# Antibody mutations at the surface of Moth_0988

The target is UPF0102 protein Moth_0988 from Moorella thermoacetica: MTMTRRRRGQIGEAAAAALLADSGYRILERNYRCPLGEIDIVAAQGEEIVFIEVRTRSSQTFGTPQESVDGRKRLRLRRLAAYYLGSRGLAGRSCRFDVVAVWLDRQERVAGVEVIKGAF

The starting binder is an antibody Fv, with heavy and light variable domains: VH: QVQLVQSGAEVKKPGASVKVSCKGSGYTFTDSTIHWVRQAPGQRLEWIGEINPEKGTIYYNQKFKGRVTLTVDISASTAYMELSSLRSEDTAVYYCARSEYDVYYGEFIDVWGQGTLVTVSS VL: DVVMTQSPLSLPVTPGEPASISCRSSQSLPKNIRGISLNWYLQKPGQSPQLLIYGLSKRFSGVPDRFSGSGSGTDFTLKISRVEAEDVGVYYCMQTFGDPATFGQGTKVEIK

This is the structural model for those sequences.
């Protein structure tokens, strides 16, 4: 991964974390990894545990970063979430999957952000 | 005190070129992007382009691409805009301006030069 | 390009009265973390533009609290709660989300 690509990903995740905190989410973990995969951000909102994927694109591209998610990916994400909940003693908590879309301008600065609740 | 001071008014004939200078003071020149904006008489403000002095990256409004060149001289804390193949509709006040960026609120232009009137007459 | 459309284009006011200026974008402007990349400028007669409001609603340093900005999506408003004589000039909205950055046509505010 190039320094530029890694830097953009870091900018996107930092912006997402800031937006979520400002929107009443409590950030629990960032860049969670386990044998089943990775989660960009895990947060709480009220009683729910929210698993968040961050998607970063330029402000000049058509459409939102949100793309359809096939059934295999949804299954993998649910397994990953169950693993997390079990490992943290949260197995009784309801959970949700959100996407945070981040647009970067031509100077690689945050130009827009959006939370897409219940995206999966 | 942050200032942008531009070169003086110019009168040009169609087909000529003009180069406007913009000297910054009161801040670290490489910390801010310099924008160029023009205003024809009685018309709205029109963004021409921008240059990042630190990165050297330049972006033009496509309307002007091919006729406008943005440069900087970091040692002199000065930005330049050159517009070629001048036409009568290029008669306008040309502004340089710097922008700041706020992670919560985005980009904004906070300081403008005094403007440079360029008159193109046949 | 994102087209910015202001209304009204001419706004005669009586000092002490409120004023409201509308700005509409041709495309929705997404939220930043706390604002929107939509700024307001005042150009007084014979002067360069000066920043009033950035990020939709944030007043720039030294700008009186009689100025406020609001809006979402494609519809944005600048309000002046009590117009003063020094507020005369042309008001512009500007968006910096899209490429190129674009301005509205301007709204000329003048004393009746």
């Amino acid at each position: 991964m190039t320094m530029t690509r890694r830097r953009r990903g870091q900018i996107g995740e930092a912006a997402a974390a800031a937006l979520l905190a400002d929107s009443g989410y409590r950030i629990l973990e960032r860049n969670y990894r386990c044998p089943l995969g990775e989660i960009d951000i895990v947060a709480a909102q009220g009683e729910e545990i929210v698993f968040i994927e961050v998607r970063t694109r330029s402000s000049q591209t058509f459409g939102t970063p949100q793309e359809s998610v096939d059934g295999r990916k949804r299954l993998r994400l649910r397994r990953l979430a169950a693993y997390y909940l079990g490992s943290r003693g949260l197995a009784g908590r309801s959970c949700r999957f959100d996407v945070v879309a981040v647009w970067l301008d031509r100077q690689e600065r945050v130009a827009g952000v959006e939370v897409i609740k219940g995206a999966f | 005190q942050v200032q942008l001071v531009q070169s003086g008014a110019e009168v040009k004939k169609p087909g000529a070129s003009v180069k406007v200078s913009c000297k910054g003071s009161g801040y670290t020149f490489t910390d801010s992007t310099i924008h160029w904006v023009r205003q024809a008489p009685g018309q709205r403000l029109e963004w021409i382009g921008e240059i990042n002095p630190e990165k050297g990256t330049i972006y033009y409004n496509q309307k002007f691409k091919g006729r406008v060149t943005l440069t900087v001289d970091i040692s002199a804390s000065t930005a330049y805009m050159e517009l070629s193949s001048l036409r009568s509709e290029d008669t306008a006040v040309y502004y340089c301006a710097r922008s700041e960026y706020d992670v919560y609120y985005g980009e904004f232009i906070d300081v403008w030069g005094q403007g440079t009137l360029v008159t193109v007459s046949s | 390009d994102v087209v910015m459309t202001q209304s009204p284009l001419s706004l005669p006011v009586t000092p002490g009265e409120p004023a409201s200026i509308s700005c509409r974008s041709s495309q929705s402007l997404p939220k930043n973390i706390r604002g929107i990349s939509l700024n307001w400028y005042l150009q007084k007669p014979g002067q360069s533009p000066q920043l009033l409001i950035y990020g939709l609603s944030k007043r720039f340093s030294g700008v009186p609290d009689r100025f406020s900005g609001s809006g979402s999506g494609t519809d944005f408003t600048l309000k002046i709660s009590r117009v003063e004589a020094e507020d005369v000039g042309v008001y512009y909205c500007m968006q910096t989300f899209g490429d190129p950055a674009t301005f509205g046509q301007g709204t000329k505010v003048e004393i009746k």

The site spans a helix bearing target Ala18, Leu19 and Asp22, a polar loop from target Asp105 to Val110, the strand that follows it, and a patch around target Ser59. The heavy chain mainly meets the loop, while the light chain reaches the helix, strand and patch.

Binder residues are marked heavy or light, and all others belong to the target. Numbering runs sequentially along each chain rather than following an antibody scheme. All structures here are computed, and outcomes rest on predicted interface scores, not measured affinities. Each trial mutates the baseline, meaning the best design so far.

## The charged edges and light-chain loops

Problem 1: What happens on changing heavy lysine 55 to arginine in CDR-H2 and light arginine 34 to isoleucine in CDR-L1?

Solution: Predicted affinity is far lower, so the baseline stays. Originally, heavy Lys55 lies near the like-charged Arg7, and light Arg34 forms a salt bridge with Asp22. The variant cannot be placed reliably on the target, and this trial alone cannot separate the mutations.

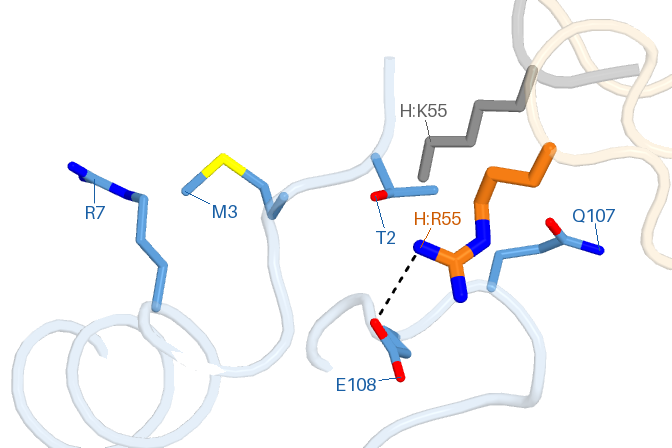
Heavy lysine 55 to arginine near target Arg7, Gln107 and Glu108, with the old side chain gray, the new one orange and target residues blue. In every panel, a dashed line is a polar contact in that particular model; the text counts only contacts that most of the models share.

Problem 2: What does light arginine 34 to isoleucine do alone?

Solution: It is far inferior by the score and is dropped. Light Arg34 both rests against Asp22 and pairs with its charge. No dependable structure emerges, but isoleucine cannot form that salt bridge, a plausible cause of the loss.

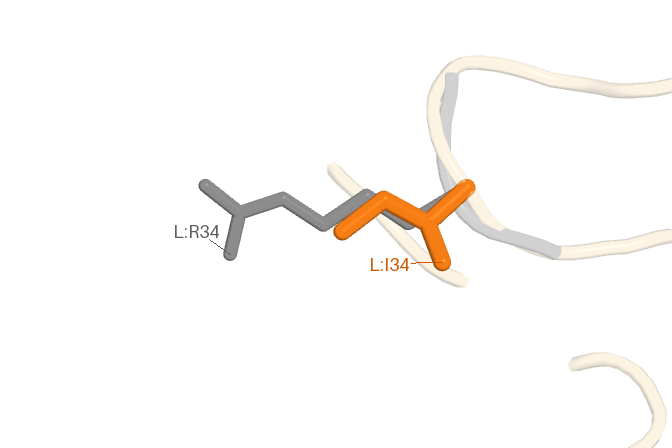
Light arginine 34 to isoleucine, with the old binder overlaid on the new pose and no target residue near enough to draw.

Problem 3: How does the design fare with light serine 37 to valine in CDR-L1 and light glycine 98 to asparagine in CDR-L3?

Solution: The predicted effect is probably negative, and the pair is not kept. Light Val37 presses against Ala111, which serine only grazes. Light Asn98 keeps glycine's faint contact with Arg106 and brushes Ser59 and Gln60. Meanwhile, light Ile33 loses its packing with Ala18, as does light Arg34 with Asp22, suggesting a looser fit along the helix.

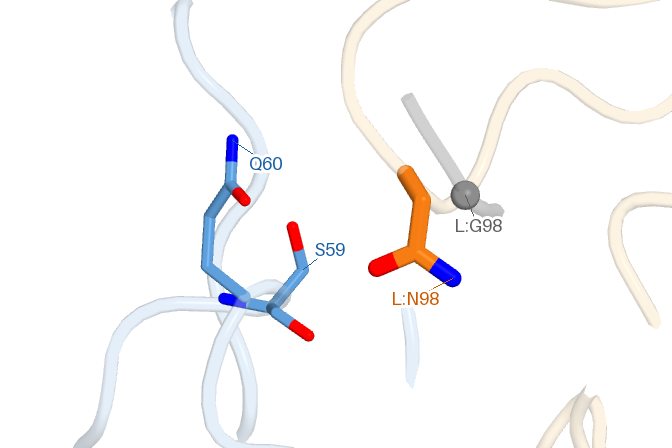
Light glycine 98 to asparagine beside target Ser59 and Gln60.

Problem 4: What does heavy lysine 55 to arginine do alone?

Solution: It is predicted to be harmless, with no clear gain, so the baseline stays. Arginine remains near the positive Arg7 while adding a salt bridge to Glu108. That bridge apparently counts for little, and the loss in trial 1 traces to the light-chain mutation.

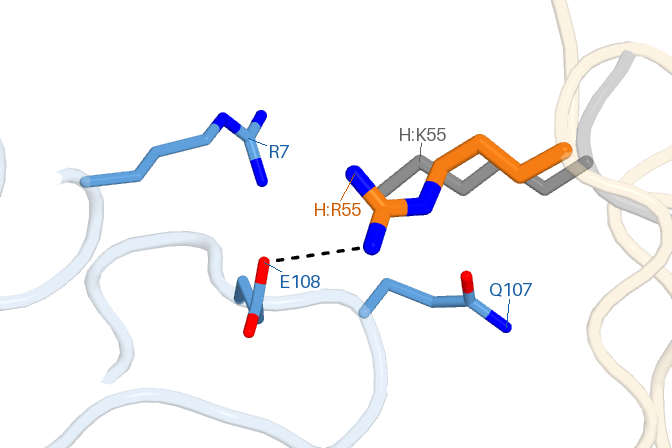
Heavy lysine 55 to arginine among target Arg7, Gln107 and Glu108.

Problem 5: What follows from heavy glutamate 50 to threonine in CDR-H2 with light isoleucine 33 to histidine in CDR-L1?

Solution: The pair is predicted to be very harmful and is discarded. Heavy Glu50 forms a salt bridge with Arg106 and a hydrogen bond with Gln107, while light Ile33 covers Ala18, Leu19 and Asp22. The variant's placement is uncertain. Either removing the acid or putting a polar ring against the helix could be responsible.

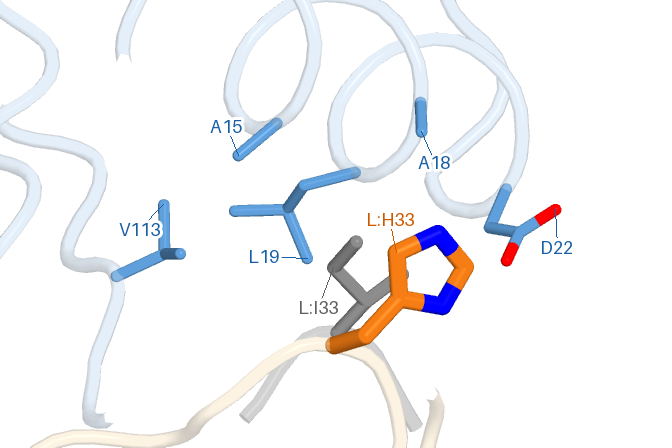
Light isoleucine 33 to histidine near target Ala15, Ala18, Leu19, Asp22 and Val113.

Problem 6: How does light proline 30 to phenylalanine in CDR-L1 compare?

Solution: Predicted affinity is much lower, and proline stays. Light Pro30 only skims Gly112, and the variant yields no trustworthy pose, so contacts do not explain the loss. Proline's constrained backbone may help shape the loop.

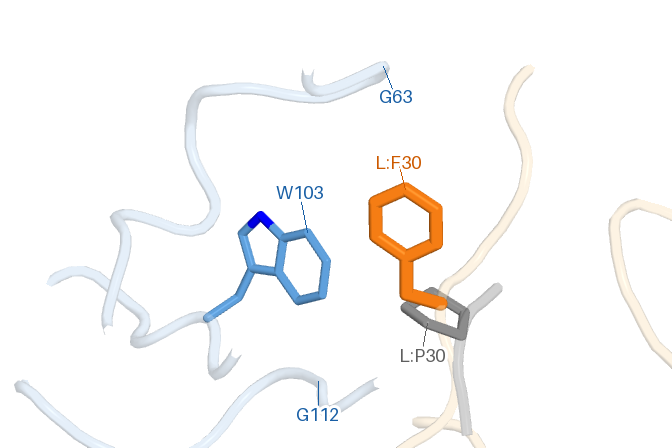
Light proline 30 to phenylalanine with target Gly63, Trp103 and Gly112.

## The helix face

Problem 7: What is the effect of heavy valine 103 to phenylalanine in CDR-H3?

Solution: The variant is far superior by the score and becomes the baseline. Valine makes no consistent target contact, whereas heavy Phe103 lies across Ala14, Ala15 and Ala18. These small side chains likely leave a shallow hydrophobic surface that the larger ring can reach and cover. Light Ile33 also trades Asp22 for Ala15, and light Asp99 gains a salt bridge with Arg106.

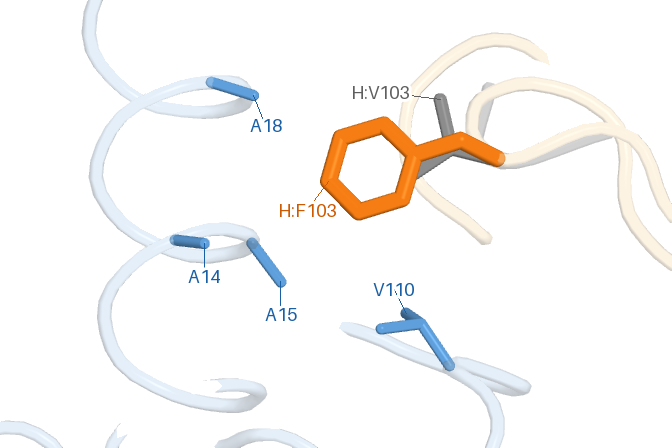
Heavy valine 103 to phenylalanine beside target Ala14, Ala15, Ala18 and Val110.

## The Arg106 loop and its neighbours

Problem 8: What comes of pairing heavy lysine 55 to arginine with light phenylalanine 97 to leucine in CDR-L3?

Solution: The predicted effect is negative, and neither is kept. Heavy Arg55 trades proximity to Arg7 for a hydrogen bond to the Gln107 backbone. Light Leu97 retains Ser59, Phe62 and Ala111 and adds Asp105, but light Asp99 loses its salt bridge. Since heavy Arg55 is neutral on the earlier baseline, losing the aromatic ring is the likelier cause.

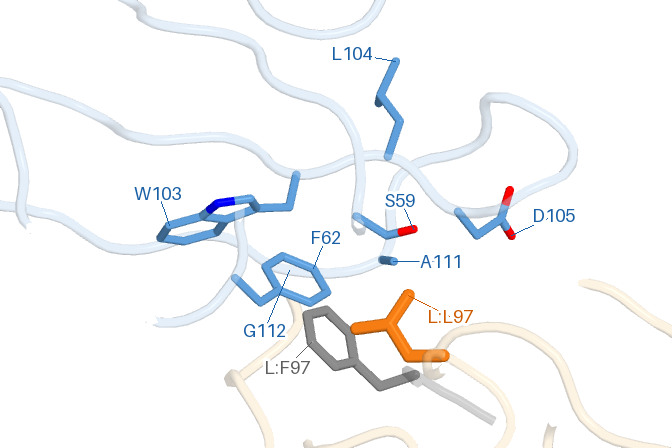
Light phenylalanine 97 to leucine amid target Ser59, Phe62, Asp105 and Ala111.

Problem 9: What about heavy glutamate 50 to aspartate with light aspartate 99 to glycine in CDR-L3?

Solution: Predicted affinity is lower, leaving the baseline in place. The shorter heavy Asp50 still pairs with Arg106 but loses the Gln107 hydrogen bond. Light Gly99 replaces a salt bridge to Arg106 with backbone hydrogen bonds to Ser59 and Arg106. Either lost interaction could matter.

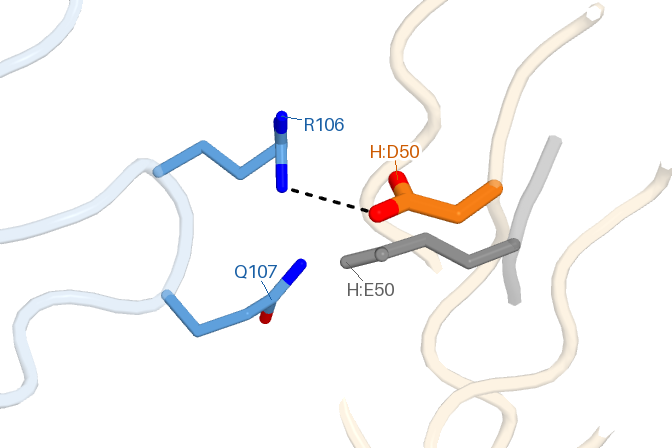
Heavy glutamate 50 to aspartate facing target Arg106 and Gln107.

Problem 10: How do heavy threonine 33 to isoleucine in CDR-H1 and light asparagine 32 to glycine in CDR-L1 fare together?

Solution: They are predicted to be helpful, and both enter the baseline. Heavy Ile33 packs against Gln107, whereas threonine merely brushes Arg109. Light Gly32, like asparagine, only grazes Ala111, Gly112 and Val113. Added packing or greater backbone freedom could explain the gain, but neither mutation is isolated.

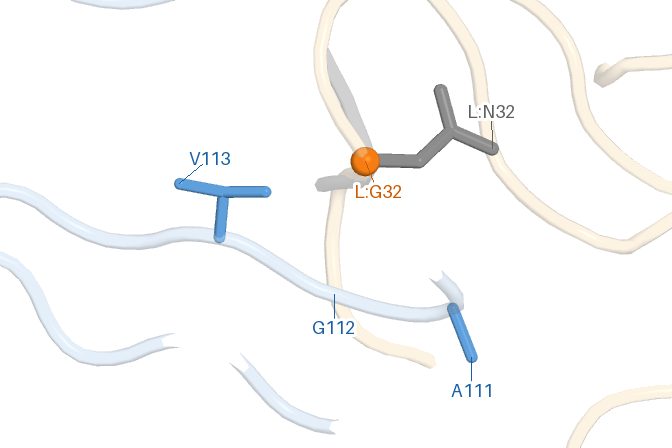
Light asparagine 32 to glycine along target Ala111, Gly112 and Val113.

Problem 11: What happens with light phenylalanine 97 to serine?

Solution: The variant is inferior by the score and is set aside. The ring contacts Ser59, Phe62 and Ala111, while serine finds no lasting partner. Light Pro30 also loses Phe62 and Gly112. Together with the leucine trial, this suggests that the patch suits a broad aromatic side chain.

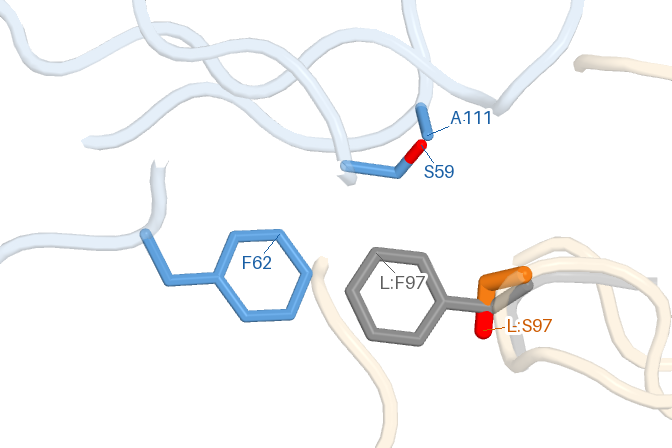
Light phenylalanine 97 to serine near target Ser59, Phe62 and Ala111.

Problem 12: What does heavy glutamate 107 to aspartate in CDR-H3 do?

Solution: Predicted affinity is about the same, so glutamate stays. Both acids pack against Arg109 and form a salt bridge with it, so either length seems sufficient. Aspartate avoids the nearby negative charge of Asp105, without evident net benefit.

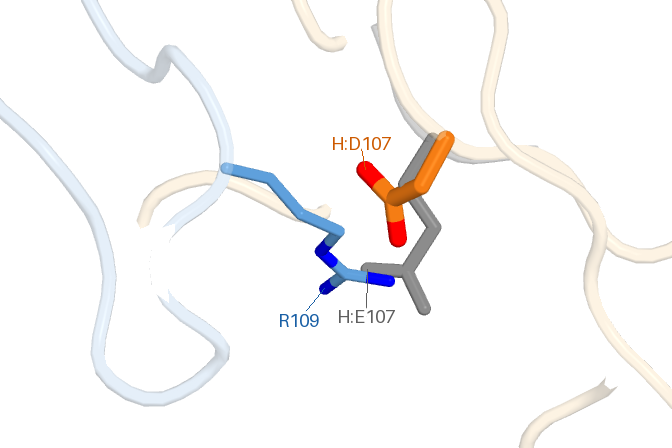
Heavy glutamate 107 to aspartate beside target Arg109.

## The helix rim, strand and periphery

Problem 13: How does heavy tyrosine 104 to lysine in CDR-H3 affect the design?

Solution: The predicted effect is strongly negative, and tyrosine stays. Lysine forms a salt bridge with Asp22, where tyrosine only skims Ala18 and Asp22. However, heavy Phe103 loses Ala18, light Pro30 loses Phe62, and light Phe97 loses Ser59. Tyrosine may support the surrounding loops in a way the new charge pair cannot replace.

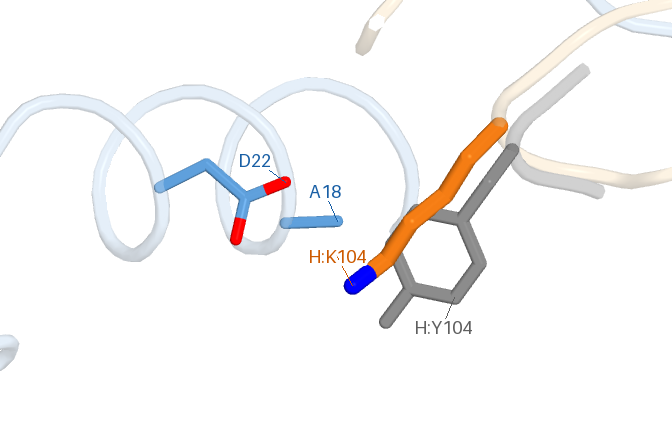
Heavy tyrosine 104 to lysine next to target Ala18 and Asp22.

Problem 14: What results from light proline 30 to tyrosine with light aspartate 99 to glutamine?

Solution: By the score this pair is far inferior, and it is dropped. In this baseline light Pro30 rests on Phe62 and Gly112, but tyrosine holds no regular contact. Light Gln99 touches Arg106 without the former salt bridge. The binder shifts, and heavy Phe103 leaves Ala14 and Ala15. Trial 6 makes the proline replacement a suspect, though both mutations may contribute.

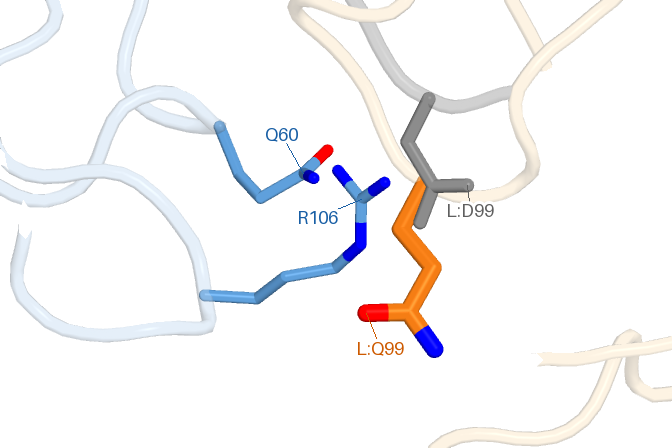
Light aspartate 99 to glutamine with target Gln60 and Arg106.

Problem 15: What does light serine 37 to valine do alone?

Solution: Predicted affinity is slightly higher, and valine joins the baseline. Both side chains only graze Ala111, so the effect may be indirect. Light Pro30 moves from Gly112 to Ala111, heavy Tyr101 gains packing with Val110, and Arg106 exchanges its salt bridge with light Asp99 for a hydrogen bond to the light Thr96 backbone. This points toward light Asn98 for the probable loss in trial 3, although the baselines differ.

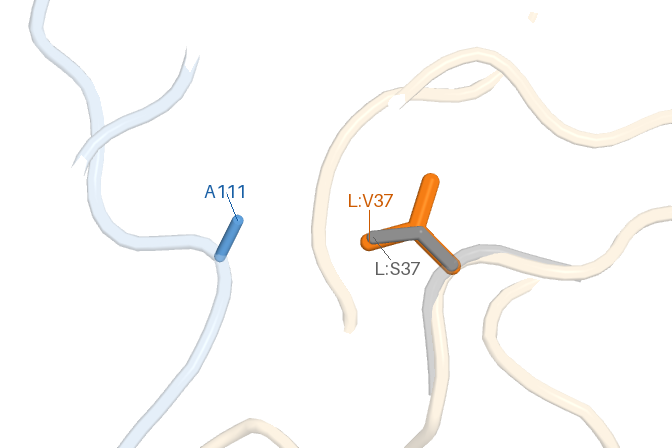
Light serine 37 to valine beside target Ala111.

Problem 16: How does light proline 30 to isoleucine fare?

Solution: It is predicted to be very harmful and is not adopted. Proline sits against Phe62 and Ala111, whereas isoleucine has no persistent target contact. Heavy Phe103 also slides from Ala14 toward Leu19 and Val110. Hydrophobicity alone seems insufficient here, consistent with proline setting the loop's shape.

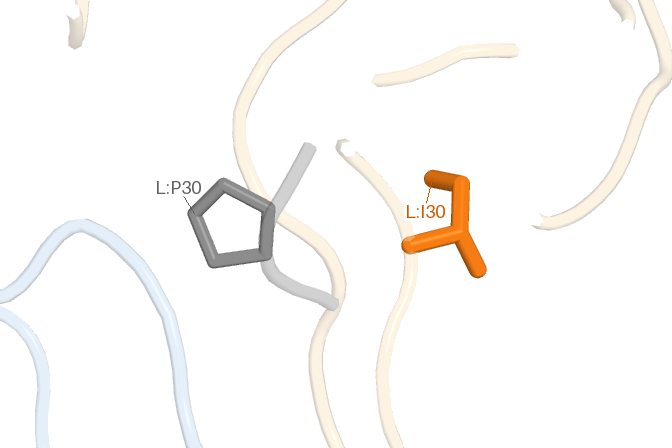
Light proline 30 to isoleucine, with the old binder superimposed on the new pose and no target residue within drawing range.

Problem 17: What is the effect of heavy lysine 55 to glutamate?

Solution: The predicted effect is neutral, and lysine stays. Reversing the charge removes the like-charge encounter with Arg7, but glutamate finds no steady partner. As lysine, arginine and glutamate perform similarly, this position appears to contribute little.

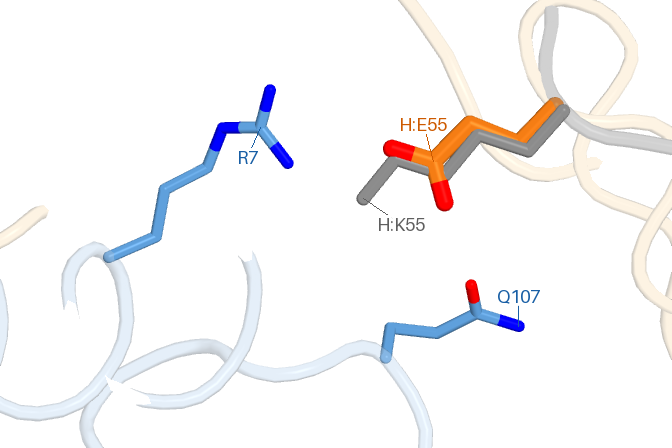
Heavy lysine 55 to glutamate near target Arg7 and Gln107.

Problem 18: What follows from heavy serine 99 to tryptophan in CDR-H3 with light glycine 32 to arginine?

Solution: Predicted affinity is far lower, and neither is retained. Heavy Trp99, like serine, hardly reaches Arg109. Light Arg32 goes beyond glycine's faint strand contacts, packing against Val110 and Ala111 and hydrogen bonding to the Val110 backbone. Yet heavy Glu50 loses packing with Arg106, and heavy Asn52 loses its hydrogen bond to Gln107. Bulk at either position may disturb the wider fit.

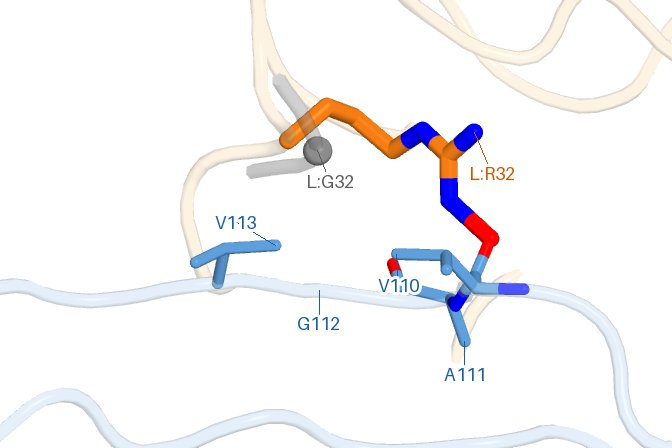
Light glycine 32 to arginine along target Val110, Ala111, Gly112 and Val113.

## The whole interface

The best design overall comes from trial 15: VH: QVQLVQSGAEVKKPGASVKVSCKGSGYTFTDSIIHWVRQAPGQRLEWIGEINPEKGTIYYNQKFKGRVTLTVDISASTAYMELSSLRSEDTAVYYCARSEYDFYYGEFIDVWGQGTLVTVSS VL: DVVMTQSPLSLPVTPGEPASISCRSSQSLPKGIRGIVLNWYLQKPGQSPQLLIYGLSKRFSGVPDRFSGSGSGTDFTLKISRVEAEDVGVYYCMQTFGDPATFGQGTKVEIK

It is far superior to the start by the score. It carries heavy threonine 33 to isoleucine, heavy valine 103 to phenylalanine, light asparagine 32 to glycine and light serine 37 to valine.

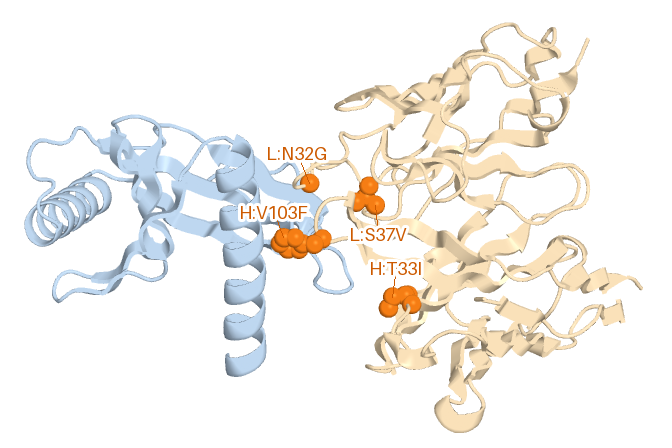
The final complex, with the target pale blue, the binder pale orange and side chains that differ from the start as orange spheres.

On the helix, the predictions favor hydrophobic cover beside a positive charge. Heavy Phe103, the largest gain, covers the alanines together with light Ile33, while light Arg34 pairs with Asp22.

At the polar loop, they favor acids facing the arginines: heavy Glu50 for Arg106, and glutamate or aspartate at heavy 107 for Arg109. Heavy Trp47, heavy Tyr59 and heavy Tyr101 add modelled aromatic packing, though no trial tests them, and heavy Ile33 meets Gln107.

Around Phe62 and the strand, the favored residues are aromatic light Phe97 and rigid light Pro30, with the light Lys31 backbone hydrogen bonding to Val113. At the periphery, heavy 55 tolerates either charge.

The predictions argue against replacing light Pro30, removing the charge of light Arg34, shrinking light Phe97, putting lysine at heavy 104, or enlarging heavy 99 and light 32 together. They favor new contacts that leave the surrounding fit largely intact.